Designing a minibinder against a DUF5678 domain-containing protein

The target is a DUF5678 domain-containing protein from Sphingomonadales.

Target sequence: MDQLQAEVDRNYDWFQRNLKTFLVDHDGDYAVLRGEAVQGFYQSPGEALRTALAQFPDRIFSIQQVVDEPLDLGFLSLAVD

Starting binder sequence: MSKAERILNRLEDLLPEGDVNVNVPVSKDDFEELKREFEARNSDYTVIAHYAESPEEAEALRRQGFPVPKKPRPNLGFFRIEKKPAASQ

Nothing here is measured in a lab: every structure is computed, and the effect of each mutation is judged from the predicted interface.

Q: What does N23G do in the binder's first strand?

A: The modelled interface is about as good as before. Binder N23 pairs its backbone with target L76 and S77 and also hydrogen-bonds to S77. Glycine loses these bonds, and binder K3 loses its salt bridge to target D72. The contacts do not explain why this costs so little. The starting design remains the parent sequence, the best so far, on which the next trial builds.

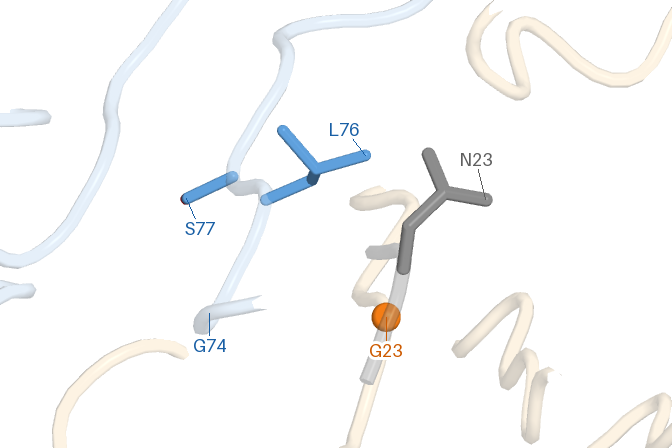
N23G near target G74, L76 and S77, with the old side chain gray, the new one orange and target residues blue. Each close-up shows one of several predicted models, with close polar atoms joined by dashes; the text goes by what most predictions agree on, which may be fewer bonds.

Q: How does the binder fare with L14F/V26I/L76F/R80S?

A: The modelled interface deteriorates sharply, and the binder can no longer be placed reliably. In the parent sequence, L14 in the first helix sits against target P45, L49, F75 and L78. Binder L76 meets target L76, binder R80 forms a salt bridge with target D81, and binder V26 has no steady partner. Crowding by the aromatic rings or loss of the salt bridge could be responsible. None of the mutations is kept.

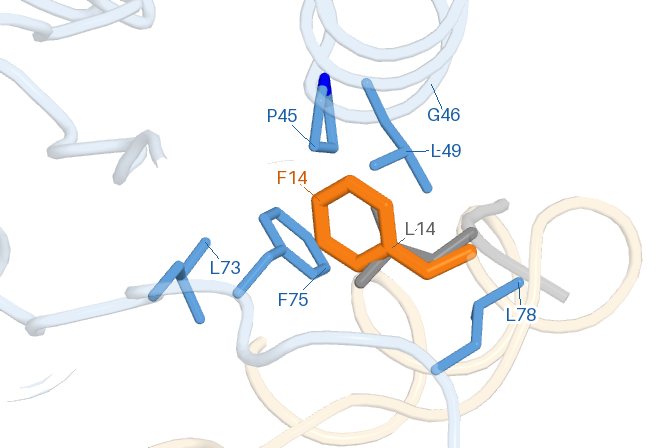
L14F with target P45, G46, L49, L73, F75 and L78.

Q: What follows from exchanging lysine and arginine in K3R/R80K?

A: The modelled interface deteriorates, leaving the binder's position uncertain. Binder K3, in the first helix, pairs with target D72, and binder R80, in the third strand, with target D81. Both mutations preserve positive charge, so reach or hydrogen-bond geometry may matter, though this trial cannot say at which site. Both are dropped.

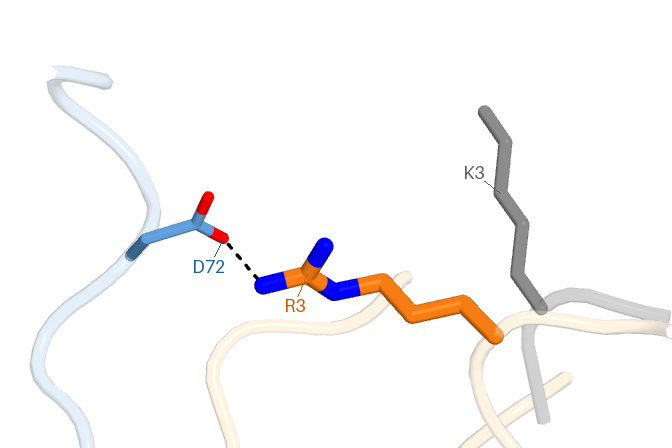
K3R beside target D72.

Q: What is the effect of N23D/V24T/R62H/L76I?

A: The modelled interface holds roughly steady. Binder D23 keeps the asparagine's bonds to target L76 and S77. Binder T24 trades nonpolar contact with target F75 for a hydrogen bond to the target G74 backbone. In the third helix, binder H62 replaces a salt bridge to target D9 with a hydrogen bond, while binder I76 still meets target L76. These exchanges may simply balance, and the parent sequence stays.

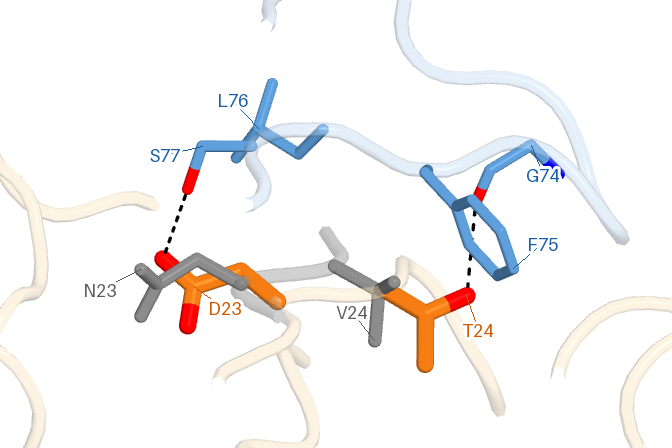
N23D and V24T with target G74, F75, L76 and S77.

Q: What happens when K3E/P67K alters the binder's charges?

A: A large deterioration follows, with no dependable placement of the binder. Glutamate at binder position 3 would face target D72 with a like charge. Binder P67, in a loop, only grazes target Q5, V8 and S77, and lysine would bring a charge near that partly nonpolar surface. Either could be unfavorable, and neither is retained.

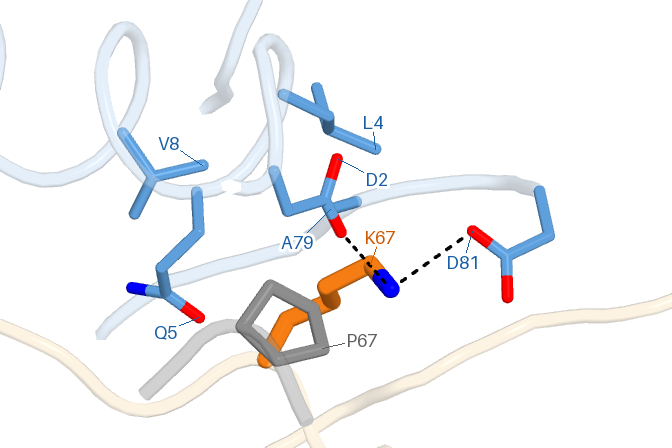
P67K with target D2, L4, Q5, V8, A79 and D81.

Q: How does R10N, in the binder's first helix, affect the complex?

A: It leaves the modelled interface essentially level. Binder R10 hydrogen-bonds to target Y30 and the L73 backbone, and lies against P45, L73 and F75. Asparagine lets go of L73 but retains the Y30 bond and the contacts with P45 and F75. Arginine's length and charge therefore seem dispensable here. The parent sequence is unchanged.

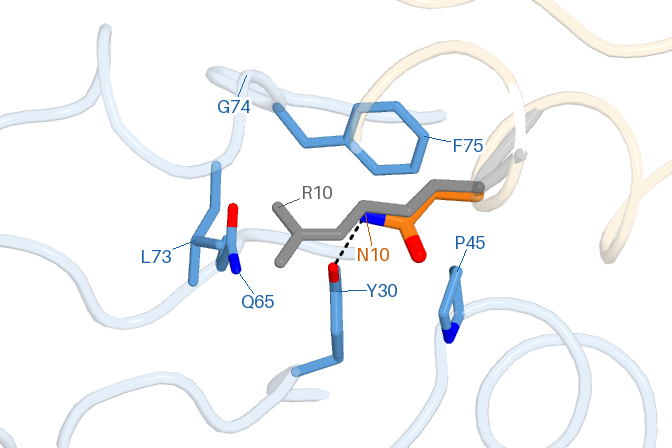
R10N with target Y30, P45, Q65, L73, G74 and F75.

Q: What does V68D do in the loop after the binder's third helix?

A: The modelled interface deteriorates greatly, and the binder's location becomes doubtful. Binder V68 only brushes target D9, so little direct contact is at stake. Aspartate may repel that acidic neighbor or disturb the loop's shape. Valine stays.

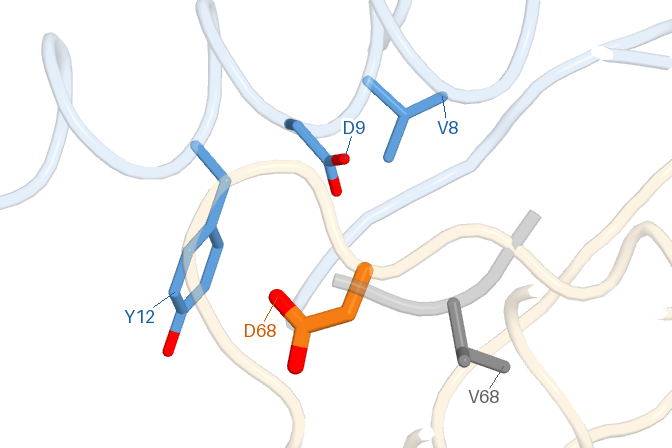
V68D, laid onto the earlier design's pose, with target V8, D9 and Y12.

Q: And if binder position 10 becomes nonpolar, with R10L?

A: The modelled interface deteriorates, and no reliable arrangement emerges. Leucine might suit target P45 and F75, but it cannot make the hydrogen bond to target Y30 that arginine and asparagine share. This suggests that the site prefers a polar tip, and the mutation is set aside.

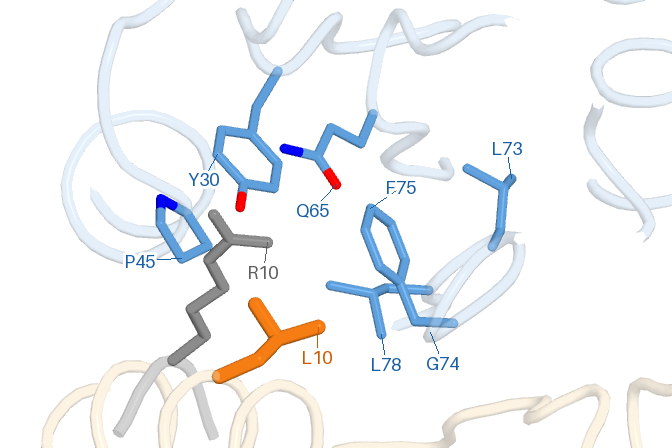
R10L with target Y30, P45, Q65, L73, G74, F75 and L78.

Q: What comes of V20F/P67L?

A: The modelled interface improves. Both original residues only skim the target. Now binder F20, in the first strand, rests on target L78, and binder L67 reaches target M1, L4 and Q5. Binder V68 gains a backbone hydrogen bond to target Q5, although binder R62 loses its own and binder R10 draws away from target P45 and L73. Larger nonpolar side chains probably cover surface that was underused, but the credit cannot be divided. Both mutations enter the parent sequence.

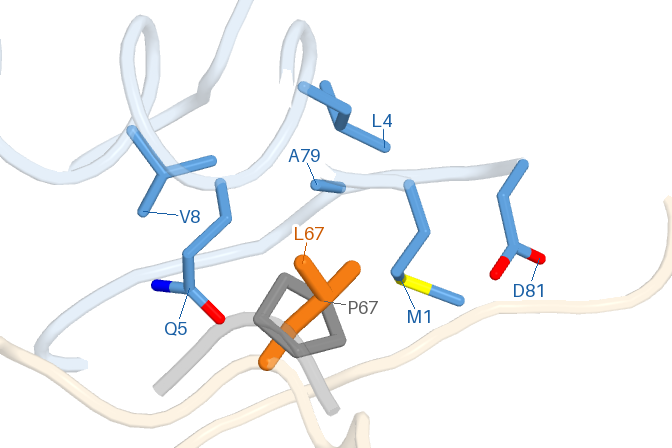
P67L with target M1, L4, Q5, V8, A79 and D81.

Q: How do the binder loop mutations D19G/V26D turn out?

A: The modelled interface deteriorates severely, with no trustworthy docking. Binder D19 has only marginal contact with target V80, as binder V26 does with target L73, so lost contacts explain little. The mutations flank the first strand, and added flexibility or a misplaced charge might unsettle it. Both are discarded.

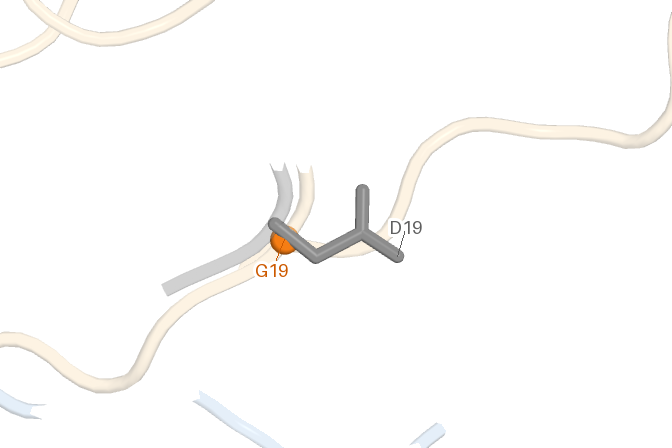
D19G, with no target residue close enough to be drawn.

Q: What does K3R do alone, on the current parent sequence?

A: It improves the modelled interface. Binder K3 now hardly reaches target L73, whereas arginine lies against that residue and hydrogen-bonds to its backbone, plausibly thanks to its longer reach. This casts suspicion on R80K in the earlier pair, although the parent sequence has also changed since then. K3R is carried forward.

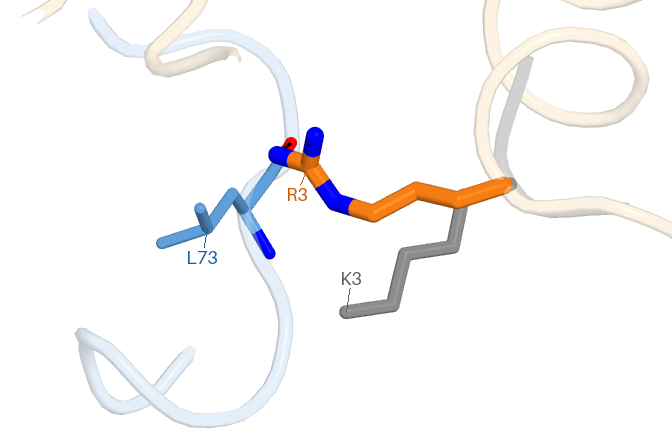
K3R beside target L73.

Q: What is the result of R10L/N21V?

A: The modelled interface deteriorates a great deal. Binder L10 touches target Y30, P45 and L76 but lacks arginine's hydrogen bonds to Y30 and Q65. Binder V21 loses the asparagine's strand pairing with target A79 and its bond to D81. Binder L11, L14 and V22 also all part from target F75. The polar contacts may help hold that nonpolar cluster in place, and the parent sequence keeps them.

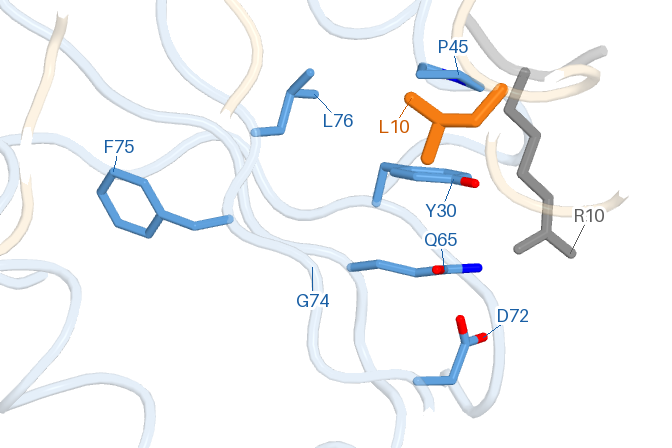
R10L with target Y30, P45, Q65, D72, G74, F75 and L76.

Q: How does the complex respond to D13V/N21W/P25W/R80K?

A: The deterioration is large, and the model cannot settle on a placement. In the parent sequence, binder D13 touches target P45, and binder P25 touches target L73 and L76. Binder N21 bonds to target A79 and D81, and binder R80 also pairs with D81. Tryptophans may crowd the strand, or altering both partners of D81 may be costly. The whole set is dropped.

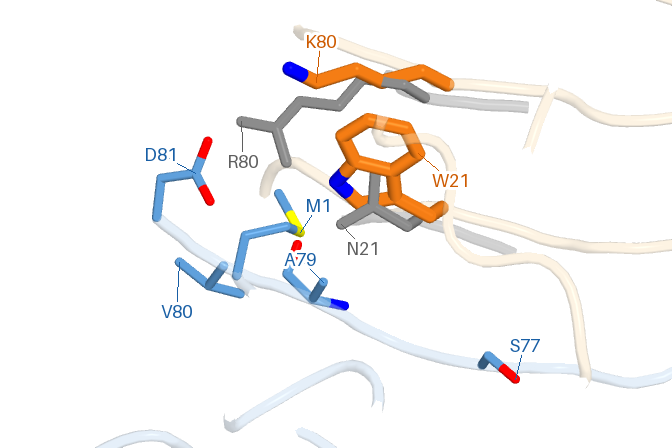
N21W and R80K with target M1, S77, A79, V80 and D81.

Q: What does a proline do in the binder loop, with V68P?

A: The modelled interface deteriorates steeply, and the binder's position is unresolved. The backbone of binder V68 hydrogen-bonds to target Q5 in this parent sequence. Proline restricts the backbone and has no amide hydrogen to donate. Taken with V68D, this suggests a loop whose shape is sensitive to this position, so valine remains.

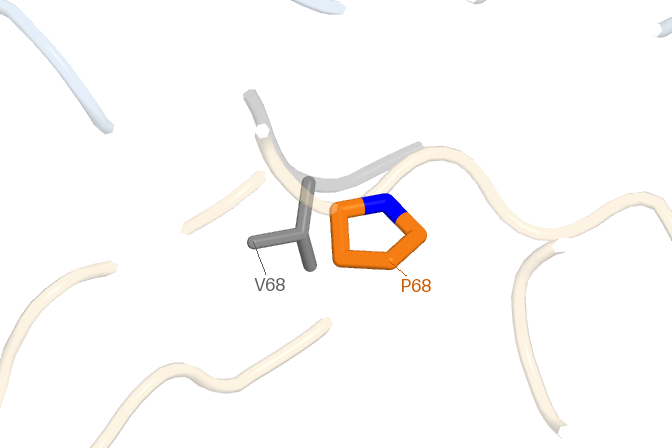
V68P, with no target residue near enough to be shown.

Q: What happens with L14M/P25G/K71S/R73P?

A: This set improves the modelled interface. Binder M14 meets the same target residues as leucine: P45, L49, F75 and L78. Binder G25 gives up close contact with target L73 and L76, and binder S71, like the lysine, only grazes target Y12. Binder P73, in a loop, exchanges a salt bridge with target E69 for contact with target L76.

Elsewhere, binder D13 gains a hydrogen bond to target S44 and binder N23 settles against target S77, while binder R3 and R10 lose their bonds to target L73 and Q65, respectively. A subtly better fit is plausible, but no single mutation can be credited. All join the parent sequence.

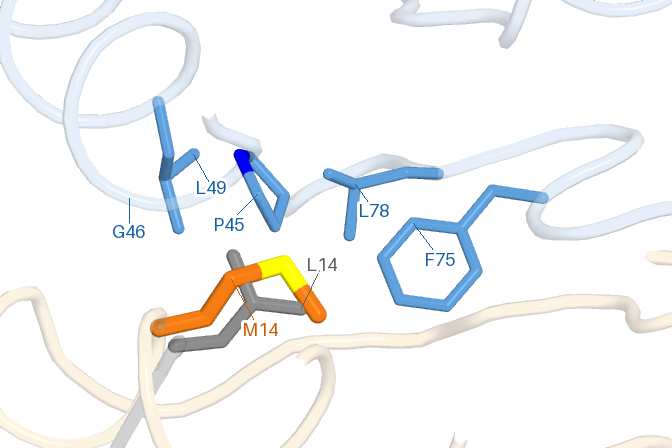
L14M with target P45, G46, L49, F75 and L78.

Q: What is the effect of E17D/F20H/R62K/K70H?

A: The modelled interface deteriorates heavily. The shorter binder D17, in the first helix, no longer reaches target L49 and R50, and the more polar binder H20 loses its hold on target L78. Binder K62 preserves the salt bridge to target D9, and binder H70 keeps its backbone bond to D9 while adding a bond to target D13. The losses around target L49 and L78 seem the likelier cause. Nothing is carried forward.

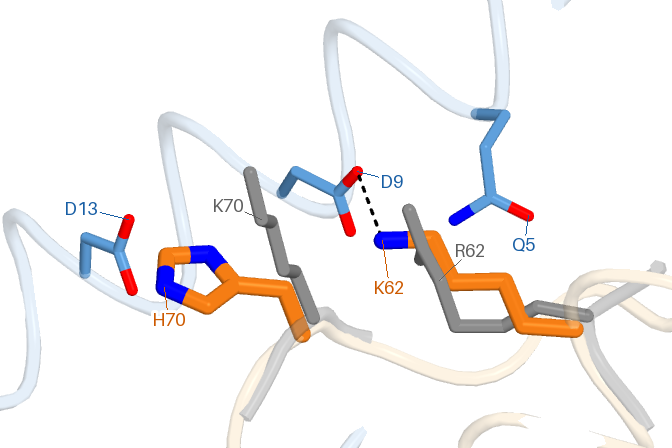
K70H and R62K with target Q5, D9 and D13.

Q: How does the binder fare with R10K/E17Q/N21E/N23G?

A: The modelled interface deteriorates, and the binder shifts on the target. Binder K10 hydrogen-bonds to target Y30 and Q65, and binder Q17 still meets target L49 and R50. However, binder E21 pairs with target L76 instead of A79, and binder G23 loses its strand pairing. Binder M14 and F20 leave target L78, and binder L11 leaves target F75. The strand appears to slip out of register, perhaps because E21 repels target D81 or glycine loosens the backbone. The parent sequence stands.

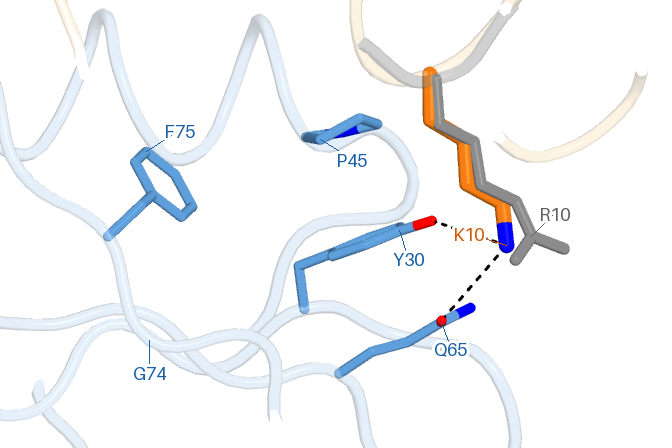
R10K with target Y30, P45, Q65, G74 and F75.

Q: What does N23G do by itself on this parent sequence?

A: Here the modelled interface deteriorates. Glycine keeps the backbone bonds to target L76 and S77 but loses asparagine's close contact with S77, and binder V22 separates from target L78. The same mutation is neutral in the starting design, so the side chain may matter only once its surroundings fit differently. N23 stays.

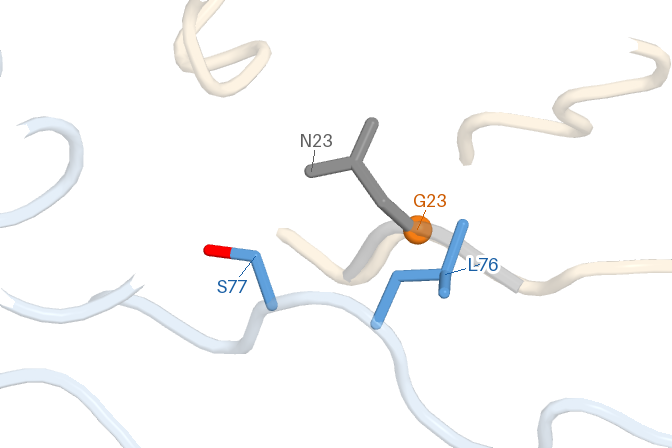
N23G with target L76 and S77.

The best design overall carries K3R/L14M/V20F/P25G/P67L/K71S/R73P. Its modelled interface is far better than the starting one and is predicted with confidence.

Final binder sequence: MSRAERILNRLEDMLPEGDFNVNVGVSKDDFEELKREFEARNSDYTVIAHYAESPEEAEALRRQGFLVPKSPPPNLGFFRIEKKPAASQ

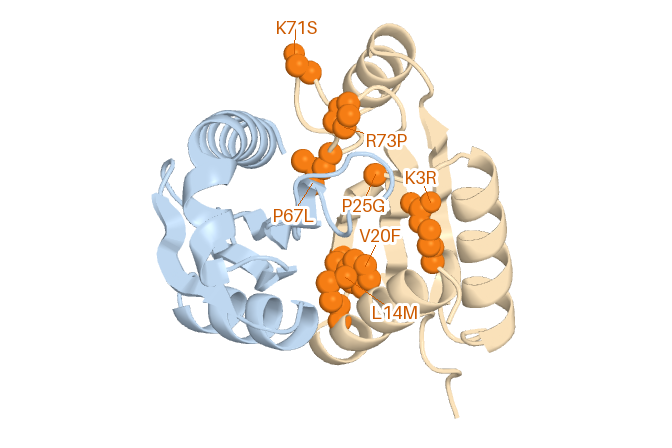
The whole final complex, with the target pale blue, the binder pale orange and side chains that differ from the start as orange spheres.

The predictions favor a binder that covers the target's nonpolar patch at P45, L49, F75 and L78, using binder L11, M14, F20, V22 and V24. Beside it, binder N21 and N23 pair with the backbone of target L76, S77 and A79. The target's first helix is met by a nonpolar residue at binder position 67 and by backbone bonds from binder V68 and K70.

Around the edge, the predictions favor arginine at binder position 3, a polar side chain at 10, and one long enough at 17 to reach target L49 and R50. The best design also keeps salt bridges from binder R62 to target D9 and from binder R80 to target D81.

The predictions disfavor leucine at binder position 10, aspartate or proline at 68, and glycine at 23 in the refined interface. Replacing binder N21 or R80, or putting an acid at 3 or 26, also looks risky, though those mutations are tested only alongside others.